User: The target is a Complex 1 LYR protein domain-containing protein from Chloropicon.

Target sequence: MASSTQVGHLFRQYMRAAQKFPDVNVREFLKRRGREEFRKHANETDGTKLKKIITEGEKSIAMIERTSLVYGIYAPKHPSVLMK

Starting nanobody, numbered sequentially along the chain: QVQLVESGGGSVQAGGSLRLSCAASGNTLFTVAMGWFRQGPGKEREGVASIDFPRDKTYYTDSVKGRFTISQDNAKNTIYLQMNSLKPEDTAMYFCAGLYLVGSNILSPSEMDYWGRGTQVTVSS

Folding the sequences together gives this model.
């Protein structure tokens, strides 16, 4: 039951996930790549292709969220070394 | 899931030039870096040139600075390596590689997540 409305919802979820990524350069990169990728699918109407888009998008969101969590645990260390 | 296809290799005399291309296909959403690596006869694979896409910065190993230029075509998900003033020491199999989301040294082969099949560059004296 994939639809263009679901793709739009997925894109908003993707952008919310990307916005939380800690590194500003990677965050803005993920947002740019996401806009480009979802734009390619703006006019897609084939149900099988739409289902694949939804599935891959969900995997992408999960990957961003998992990587953001791991990054937060192992964030760059400022005070562990006295040299720059 | 990401596929890399190199092209442009061949044989050339010392002092000549070659231009390598690496086209990326598949889901490149998370590819934060791509680069060129090479392996000469009896040697370990080494980094040649790489691009950090989020920071728009390029890096080169010392032996190629001033002779090689890495560049990209965002519309086609393609990177290039312009190789000028080629030397016999540049003879190697050249590989394209990509980095998925997290890494620190994009000239290190061990940091790369996926690889192309390679293209041979042979420079004769």

Reply: Every structure and binding outcome here is computed rather than measured.

User: The first trial combines p.Phe53Leu, p.Asp56Ser and p.Tyr100Phe. Binder Phe53 rests on target Phe29 and binder Tyr100 on target Met63, while binder Asp56 has no steady contact. Is the set harmful or helpful?

Reply: Harmful, apparently. Predicted binding is weaker, and the variant cannot be placed reliably. Losing the aromatic pairing with target Phe29 may matter, but the three mutations cannot be separated. The starting design remains the template.

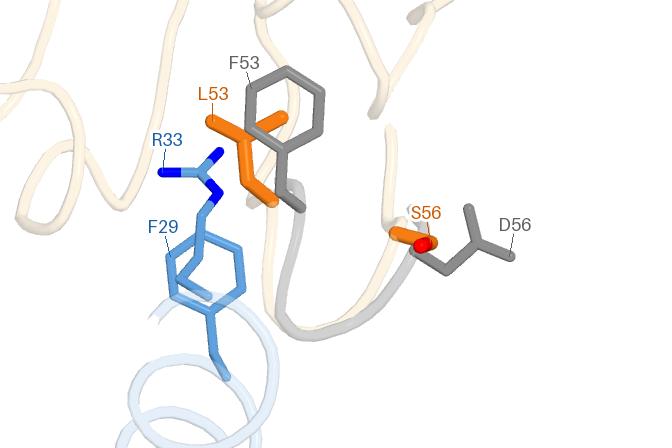
Binder p.Phe53Leu and p.Asp56Ser near target Phe29 and Arg33, with old side chains gray, new ones orange and target residues blue. Only one of the repeated predictions is pictured each time, with dashes for its possible hydrogen bonds; only those that persist from model to model count as bonds in the text.

User: Binder Pro54, in CDR2, sits against target Asn25, Val26 and Phe29. Is p.Pro54Trp a gain-of-affinity substitution?

Reply: No, predicted affinity falls sharply, and no dependable binding position emerges. Proline is compact and stiffens the loop, so tryptophan probably both crowds the site and loosens the turn.

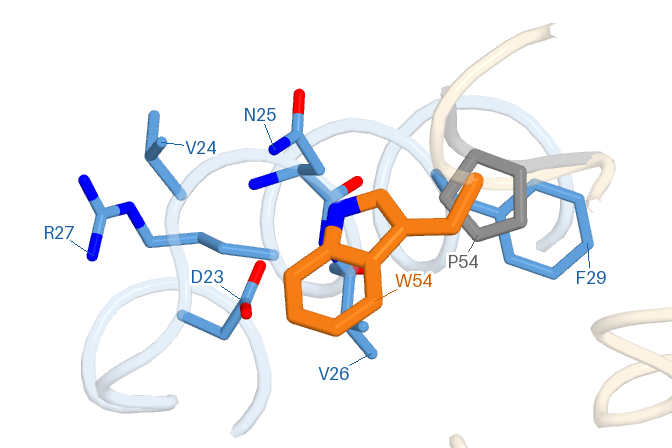
Binder p.Pro54Trp, overlaid on the template's pose, near target Asn25, Val26 and Phe29.

User: Binder Thr31 grazes target Phe29 and Arg33, and binder Phe53 leans on that same phenylalanine. Evaluate p.Thr31Ile with p.Phe53Asn: better binder, worse binder, or equivalent?

Reply: A worse binder, by prediction, with an uncertain placement. Both variants lacking binder Phe53 fare poorly, which suggests its ring is useful, though neither changes it alone.

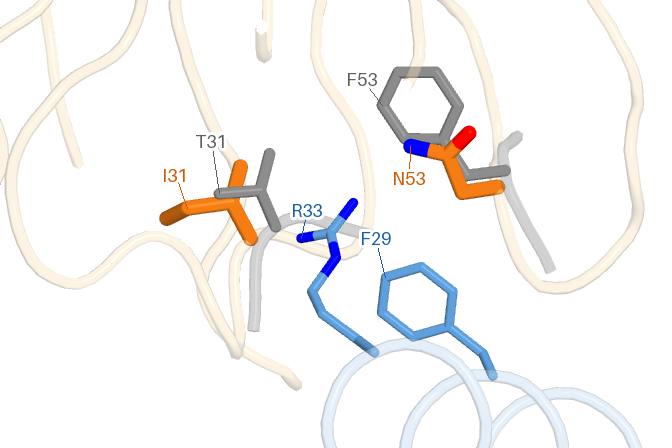
Binder p.Thr31Ile and p.Phe53Asn beside target Phe29 and Arg33.

User: Binder Phe30, in CDR1, lies against target Leu30, Ser60 and Ile64. If p.Phe30Asp were adopted, would it be worth keeping?

Reply: Yes, predicted binding improves, and this becomes the template. The aspartate only brushes target Leu30, Ser60 and Met63, but its neighbors gain. Binder Asn27 meets target Glu56 and hydrogen-bonds to its backbone, and binder Leu29 reaches target Ser60. Removing the bulky ring may let CDR1 settle more closely.

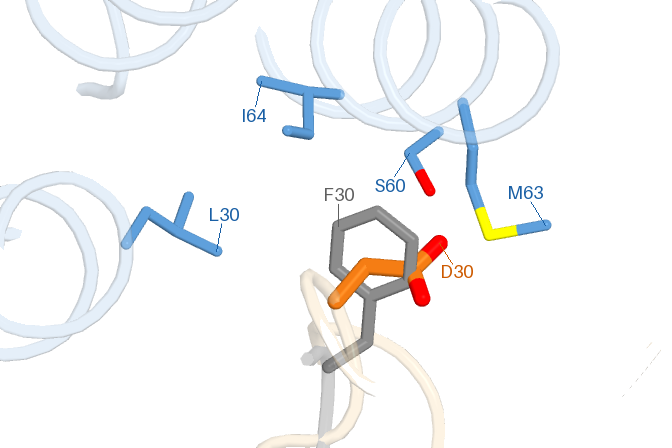
Binder p.Phe30Asp among target Leu30, Ser60, Met63 and Ile64.

User: Binder Gly103, in CDR3, has no lasting target contact. Estimate whether p.Gly103Val improves, impairs, or maintains binding.

Reply: It likely impairs binding. The valine makes only a glancing contact with target Met83. Glycine permits backbone angles that branched valine resists, and the loop may need them.

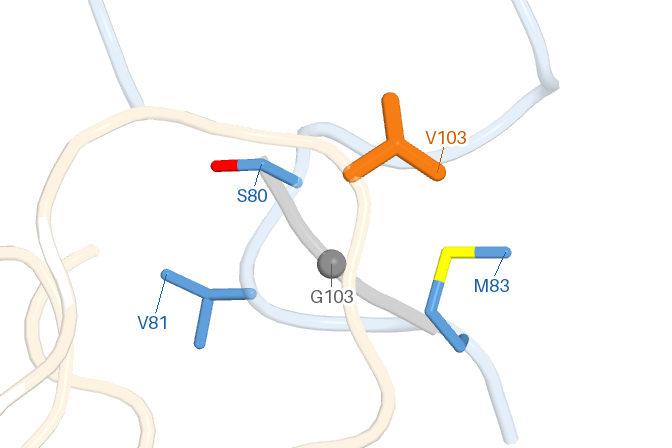
Binder p.Gly103Val near target Ser80, Val81 and Met83.

User: Binder Val102 touches target Tyr71. Does p.Val102Gly sacrifice binding strength?

Reply: Yes, modelled strength drops. The glycine merely skims target Thr67, and binder Leu101 loses target Leu30. Valine probably supplies a hydrophobic contact while steadying its neighbor.

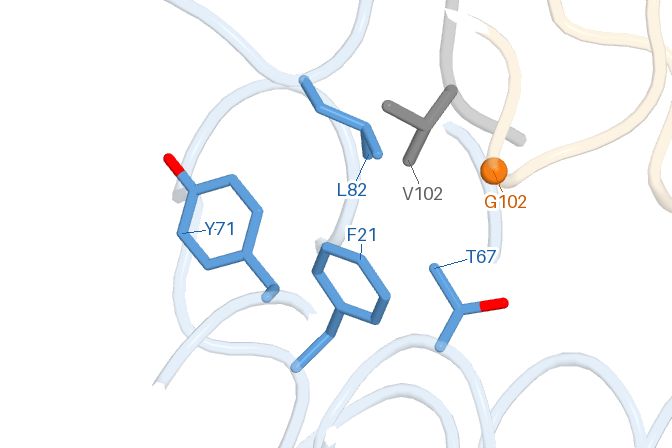
Binder p.Val102Gly near target Thr67 and Tyr71.

User: Is p.Gly103Phe, at the glycine with no steady partner, harmful or helpful?

Reply: Harmful, according to the prediction. The ring reaches target Val70, Tyr71 and Ala75, but the nanobody moves. Binder Leu101 gains a backbone hydrogen bond to target Thr67 and leaves target Leu30. The added contacts seemingly do not repay the rearrangement.

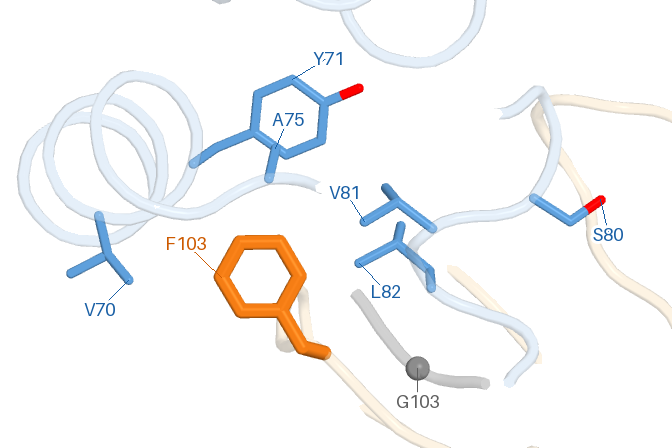
Binder p.Gly103Phe near target Val70, Tyr71 and Ala75.

User: Binder Thr28 hydrogen-bonds through its backbone to target Arg33, and binder Ser104 grazes target Leu82. Is p.Thr28Ile with p.Ser104Arg a gain-of-affinity pair?

Reply: Yes, predicted affinity improves, and both enter the template. Binder Ile28 keeps the hydrogen bond and lies along target Arg33 and Glu37, whose carbon stems plausibly suit a hydrophobic neighbor. Binder Arg104 bonds backbone to backbone with target Met83, and binder Leu29 gains target Phe38. Either mutation could be responsible.

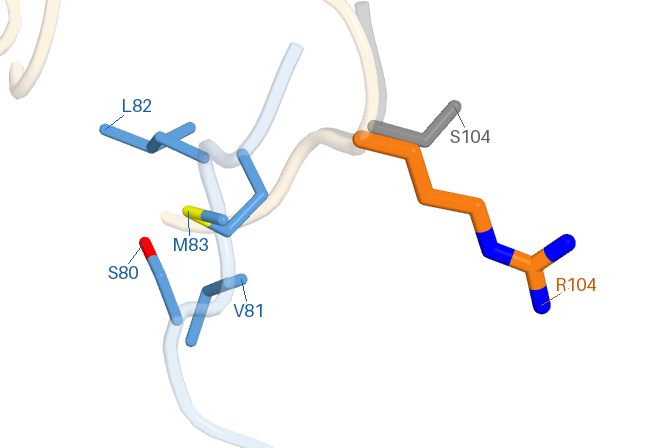
Binder p.Ser104Arg beside target Ser80, Val81, Leu82 and Met83.

User: Binder Thr31 now has a backbone hydrogen bond to target Arg33, as binder Arg104 does to target Met83. Binder Leu101 nestles among target Leu30, Met63, Ile64 and Thr67. Evaluate p.Thr31Leu, p.Leu101Glu and p.Arg104Phe together: better, worse, or equivalent?

Reply: A much worse binder is predicted, with no credible docking arrangement. Burying a charged glutamate in that largely hydrophobic patch is a plausible cause, although the other mutations may contribute.

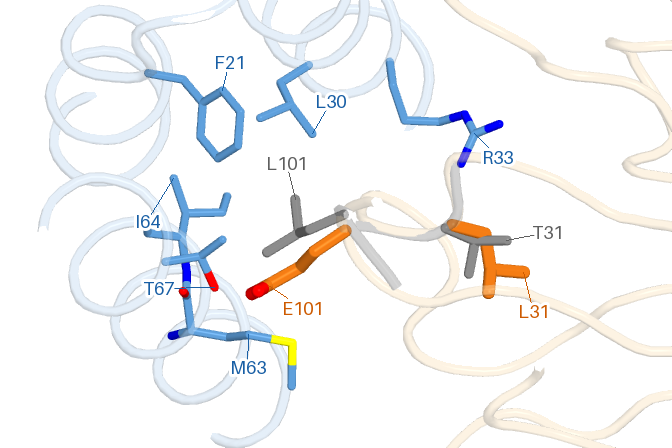
Binder p.Leu101Glu and p.Thr31Leu, overlaid on the template's pose, near target Leu30, Arg33, Met63 and Ile64.

User: In this template, binder Gly103 lightly touches target Val81. Would p.Gly103Val be worth keeping here?

Reply: No, computed binding declines steeply. The valine finds target Tyr71, and binder Asp30 meets target Met63. Binder Leu101 gains target Phe21 and a backbone hydrogen bond to Thr67, but gives up target Leu30 and Met63, while binder Leu29 loses target Arg33. The valine seems to pull Leu101 out of its seat.

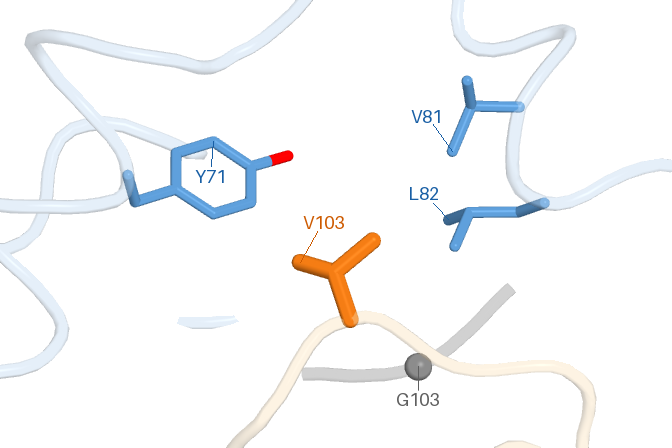
Binder p.Gly103Val near target Tyr71, Val81 and Leu82.

User: Binder Tyr100 rests on target Met63, while binder Leu99 and Ser108 have no steady partners. Estimate the effect of p.Leu99Ala, p.Tyr100Gln and p.Ser108Arg together.

Reply: They likely maintain binding, and the template stays. Binder Gln100 just brushes target Met63, and the other two remain unengaged. Binder Leu29 trades contact with target Arg33 for a backbone hydrogen bond to target Tyr14, and binder Tyr59 meets target Met83. The tyrosine at position 100 appears dispensable.

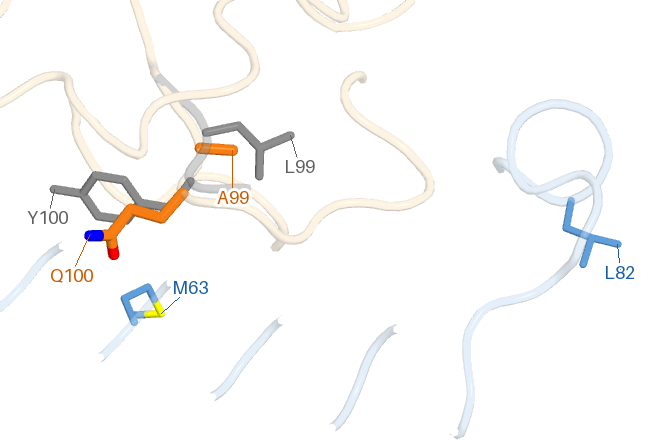
Binder p.Tyr100Gln and p.Leu99Ala with target Met63 and Leu82.

User: Binder Val32 contacts target Phe29. Does p.Val32Leu, combined with the same p.Tyr100Gln and p.Ser108Arg, sacrifice binding strength?

Reply: No, predicted strength improves, and all three join the template. Binder Leu32 spans target Val26 and Phe29, Gln100 skims target Met63, and Arg108 has no steady contact. Binder Leu29 loses target Arg33, and binder Leu101 loses target Leu30. Leucine's longer hydrophobic reach is the likeliest benefit, but the comparison with the previous trial is imperfect because binder Leu99 is also retained.

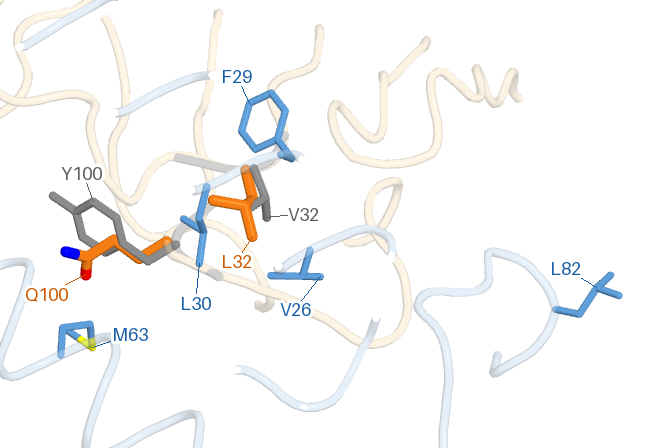
Binder p.Val32Leu and p.Tyr100Gln near target Val26, Phe29 and Met63.

User: Binder Gly103 now grazes target Ser80. Is p.Gly103Val harmful or helpful in this setting?

Reply: Harmful, the prediction suggests. The valine meets target Thr67 and Val70 as the nanobody repositions. Binder Asn77 hydrogen-bonds to target Lys40, and binder Leu101 regains target Leu30. These gains do not explain the decline, which may again reflect the loop's need for glycine.

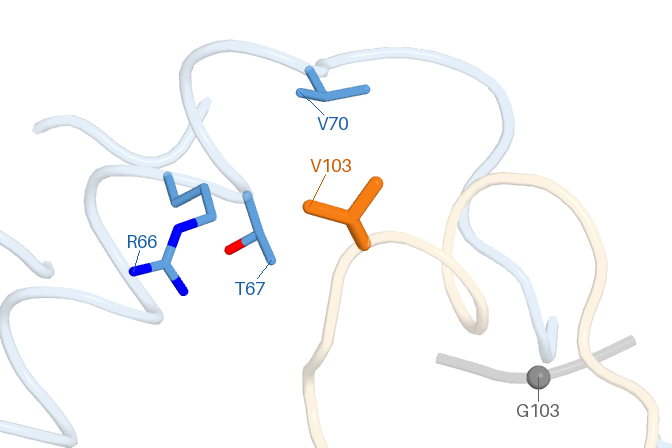
Binder p.Gly103Val near target Arg66, Thr67 and Val70, with the old binder overlaid on the new pose.

User: Binder Arg104 lies against target Met83. Is p.Arg104Ala a gain-of-affinity substitution?

Reply: No, predicted affinity is about the same, so the template keeps arginine. The alanine lightly touches target Pro79, Val81, Leu82 and Met83. Binder Arg55 gains a hydrogen bond to target Ser80, and binder Asn105 reaches target Met83. The arginine seems unnecessary, hinting that Ile28 mattered more in their shared trial.

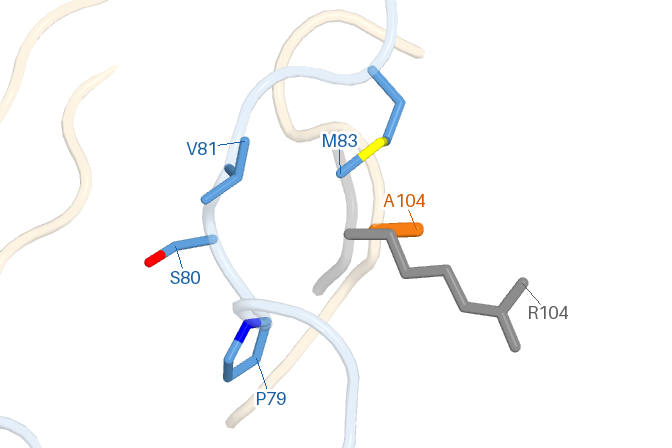
Binder p.Arg104Ala beside target Pro79, Ser80, Val81 and Met83.

User: Binder Leu32 covers target Val26 and Phe29, binder Val102 touches target Tyr71, and binder Gly103 skims target Ser80. Evaluate p.Leu32Val, p.Val102Gly and p.Gly103Val together: better, worse, or equivalent?

Reply: Worse, as modelled. Binder Val32 keeps only target Phe29, Gly102 brushes target Thr67 and Leu82, and Val103 meets target Pro76. Binder Leu101 exchanges target Met63 for Phe21. Both CDR3 mutations are unfavorable alone, so this says little about position 32.

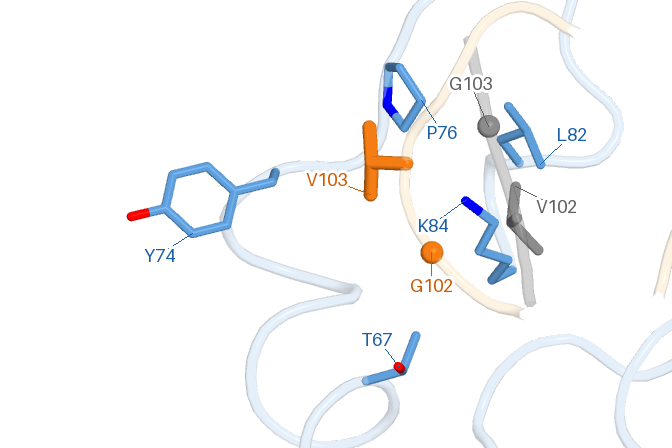
Binder p.Val102Gly and p.Gly103Val near target Thr67, Pro76 and Leu82, with the old binder overlaid on the new pose.

User: Binder Gln100 has only slight contact with target Met63. If p.Gln100Phe were adopted, would it be worth keeping?

Reply: No, predicted binding declines. The ring also just grazes target Met63, the nanobody shifts, and binder Leu101 recovers target Leu30. The contacts give no clear reason, though a poorly buried phenylalanine would offer little.

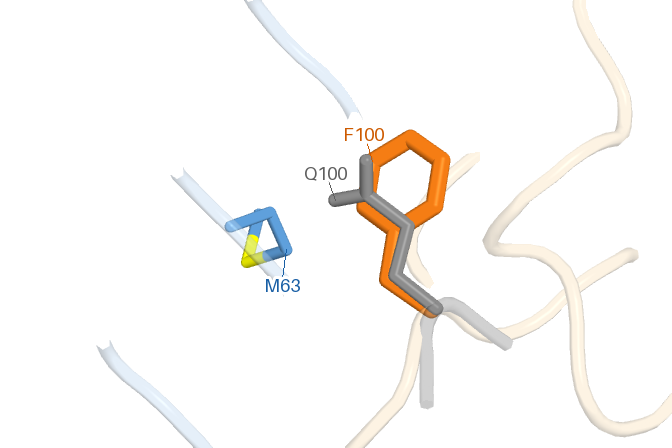
Binder p.Gln100Phe beside target Met63.

User: Binder Leu29 fits among target Tyr14, Glu37, Phe38 and Ser60, and binder Asp30 brushes target Ser60 and Met63. Binder Arg55 forms a salt bridge with target Asp23 and touches Asn25. Estimate the effect of p.Leu29Met, p.Asp30Thr and p.Arg55Pro.

Reply: They likely impair binding severely. The nanobody sits differently, with Met29 against target Tyr14, Arg33 and Glu37, and Thr30 against target Ser60, Met63 and Ile64. Binder Pro55 holds nothing steadily. The lost salt bridge and lost contact with target Phe38 are both suspects.

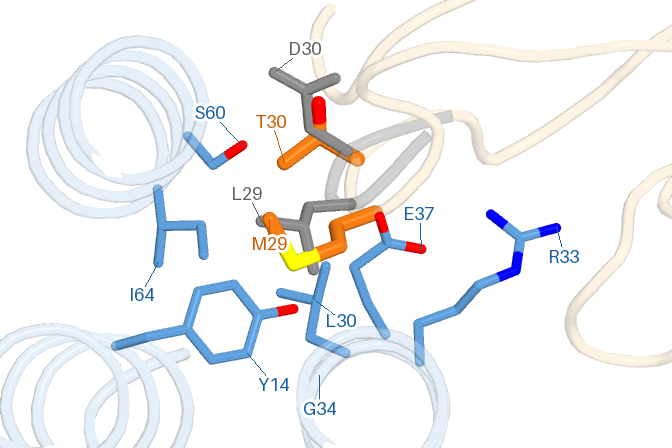
Binder p.Leu29Met and p.Asp30Thr near target Tyr14, Arg33, Glu37, Ser60 and Ile64.

User: Binder Val102, Gly103 and Asn105 touch target Tyr71, Ser80 and Val81 respectively, the glycine only faintly. Do p.Val102Tyr, p.Gly103Lys and p.Asn105Lys sacrifice binding strength?

Reply: Yes, computed strength falls. The binding position changes, binder Tyr102 lands on target Met63 and Thr67, and binder Asn77 hydrogen-bonds to target Lys40. Neither new lysine finds a steady partner. Losing the glycine and the contacts with target Tyr71 and Val81 could each contribute.

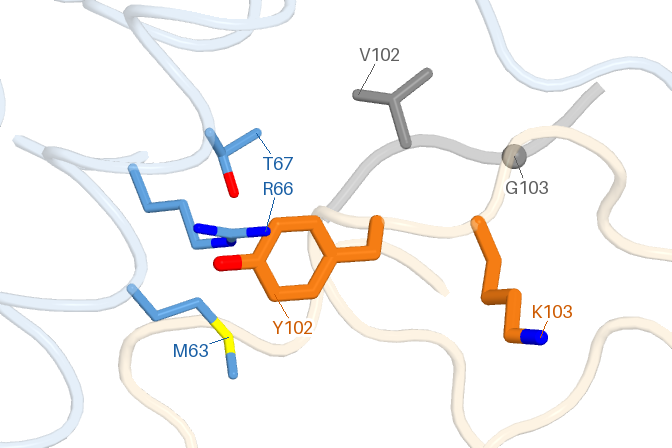
Binder p.Val102Tyr and p.Gly103Lys near target Met63, Arg66 and Thr67, with the old binder overlaid on the new pose.

User: Binder Leu29 sits among target Tyr14, Glu37, Phe38 and Ser60, binder Thr31 bonds through its backbone to target Arg33, and binder Arg108 is unengaged. Are p.Leu29Ala, p.Thr31Glu and p.Arg108Gly together harmful or helpful?

Reply: Very harmful, apparently, and the prediction finds no trustworthy placement. Alanine probably leaves the leucine's hydrophobic niche empty, though the trial does not isolate that effect.

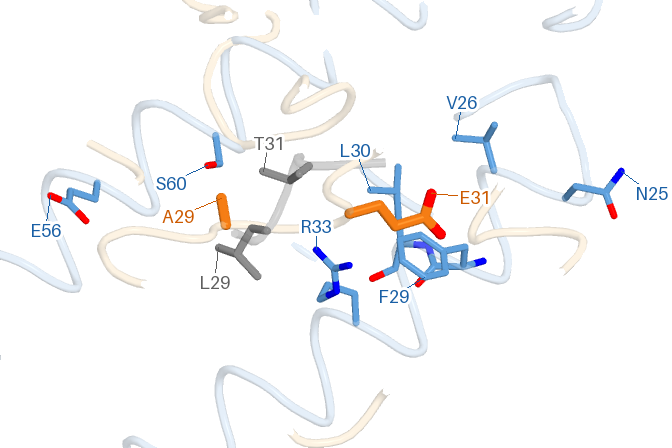
Binder p.Leu29Ala and p.Thr31Glu, overlaid on the template's pose, near target Phe29, Leu30, Arg33 and Ser60.

User: Which design comes out best overall?

Reply: The template carrying p.Thr28Ile, p.Phe30Asp, p.Val32Leu, p.Tyr100Gln, p.Ser104Arg and p.Ser108Arg. It is predicted to bind far better than the starting design, with moderate confidence in its interface.

Final sequence: QVQLVESGGGSVQAGGSLRLSCAASGNILDTLAMGWFRQGPGKEREGVASIDFPRDKTYYTDSVKGRFTISQDNAKNTIYLQMNSLKPEDTAMYFCAGLQLVGRNILRPSEMDYWGRGTQVTVSS

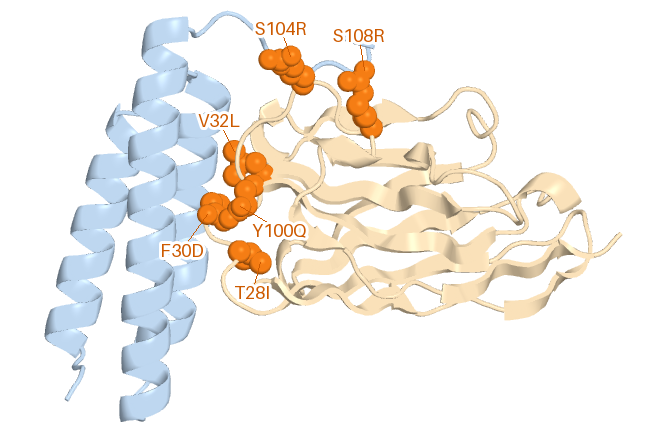
The whole final complex, with the target pale blue, the binder pale orange and side chains that differ from the start as orange spheres.

User: What does this target want from a binder?

Reply: The predictions favor hydrophobic side chains of the right size against its helices, edged by polar contacts. In CDR1, that means Ile28 along target Arg33 and Glu37, Leu29 against target Tyr14 and Phe38, and Leu32 over target Val26 and Phe29. Binder Asn27 hydrogen-bonds to target Glu56 and Ser60, while the backbones of binder Ile28 and Thr31 hold target Arg33. Position 30 does better with small, polar aspartate than with phenylalanine.

In CDR2, they favor aromatic Phe53 and compact Pro54 against target Phe29, with positively charged Arg55 facing target Asp23. In CDR3, they favor Leu101 on target Met63, Ile64 and Thr67, Val102 on target Tyr71, and glycine at 103. Binder position 104 accepts arginine or alanine. Support for binder positions 28, 29, 31, 32, 53, 55 and 101 is less direct, since they change only in combinations.

The predictions argue against tryptophan at binder position 54, phenylalanine at 100, glycine at 102, a larger residue at 103, and probably a charge at 101. Extra contacts alone are a poor guide, since several variants gain them and still lose predicted affinity.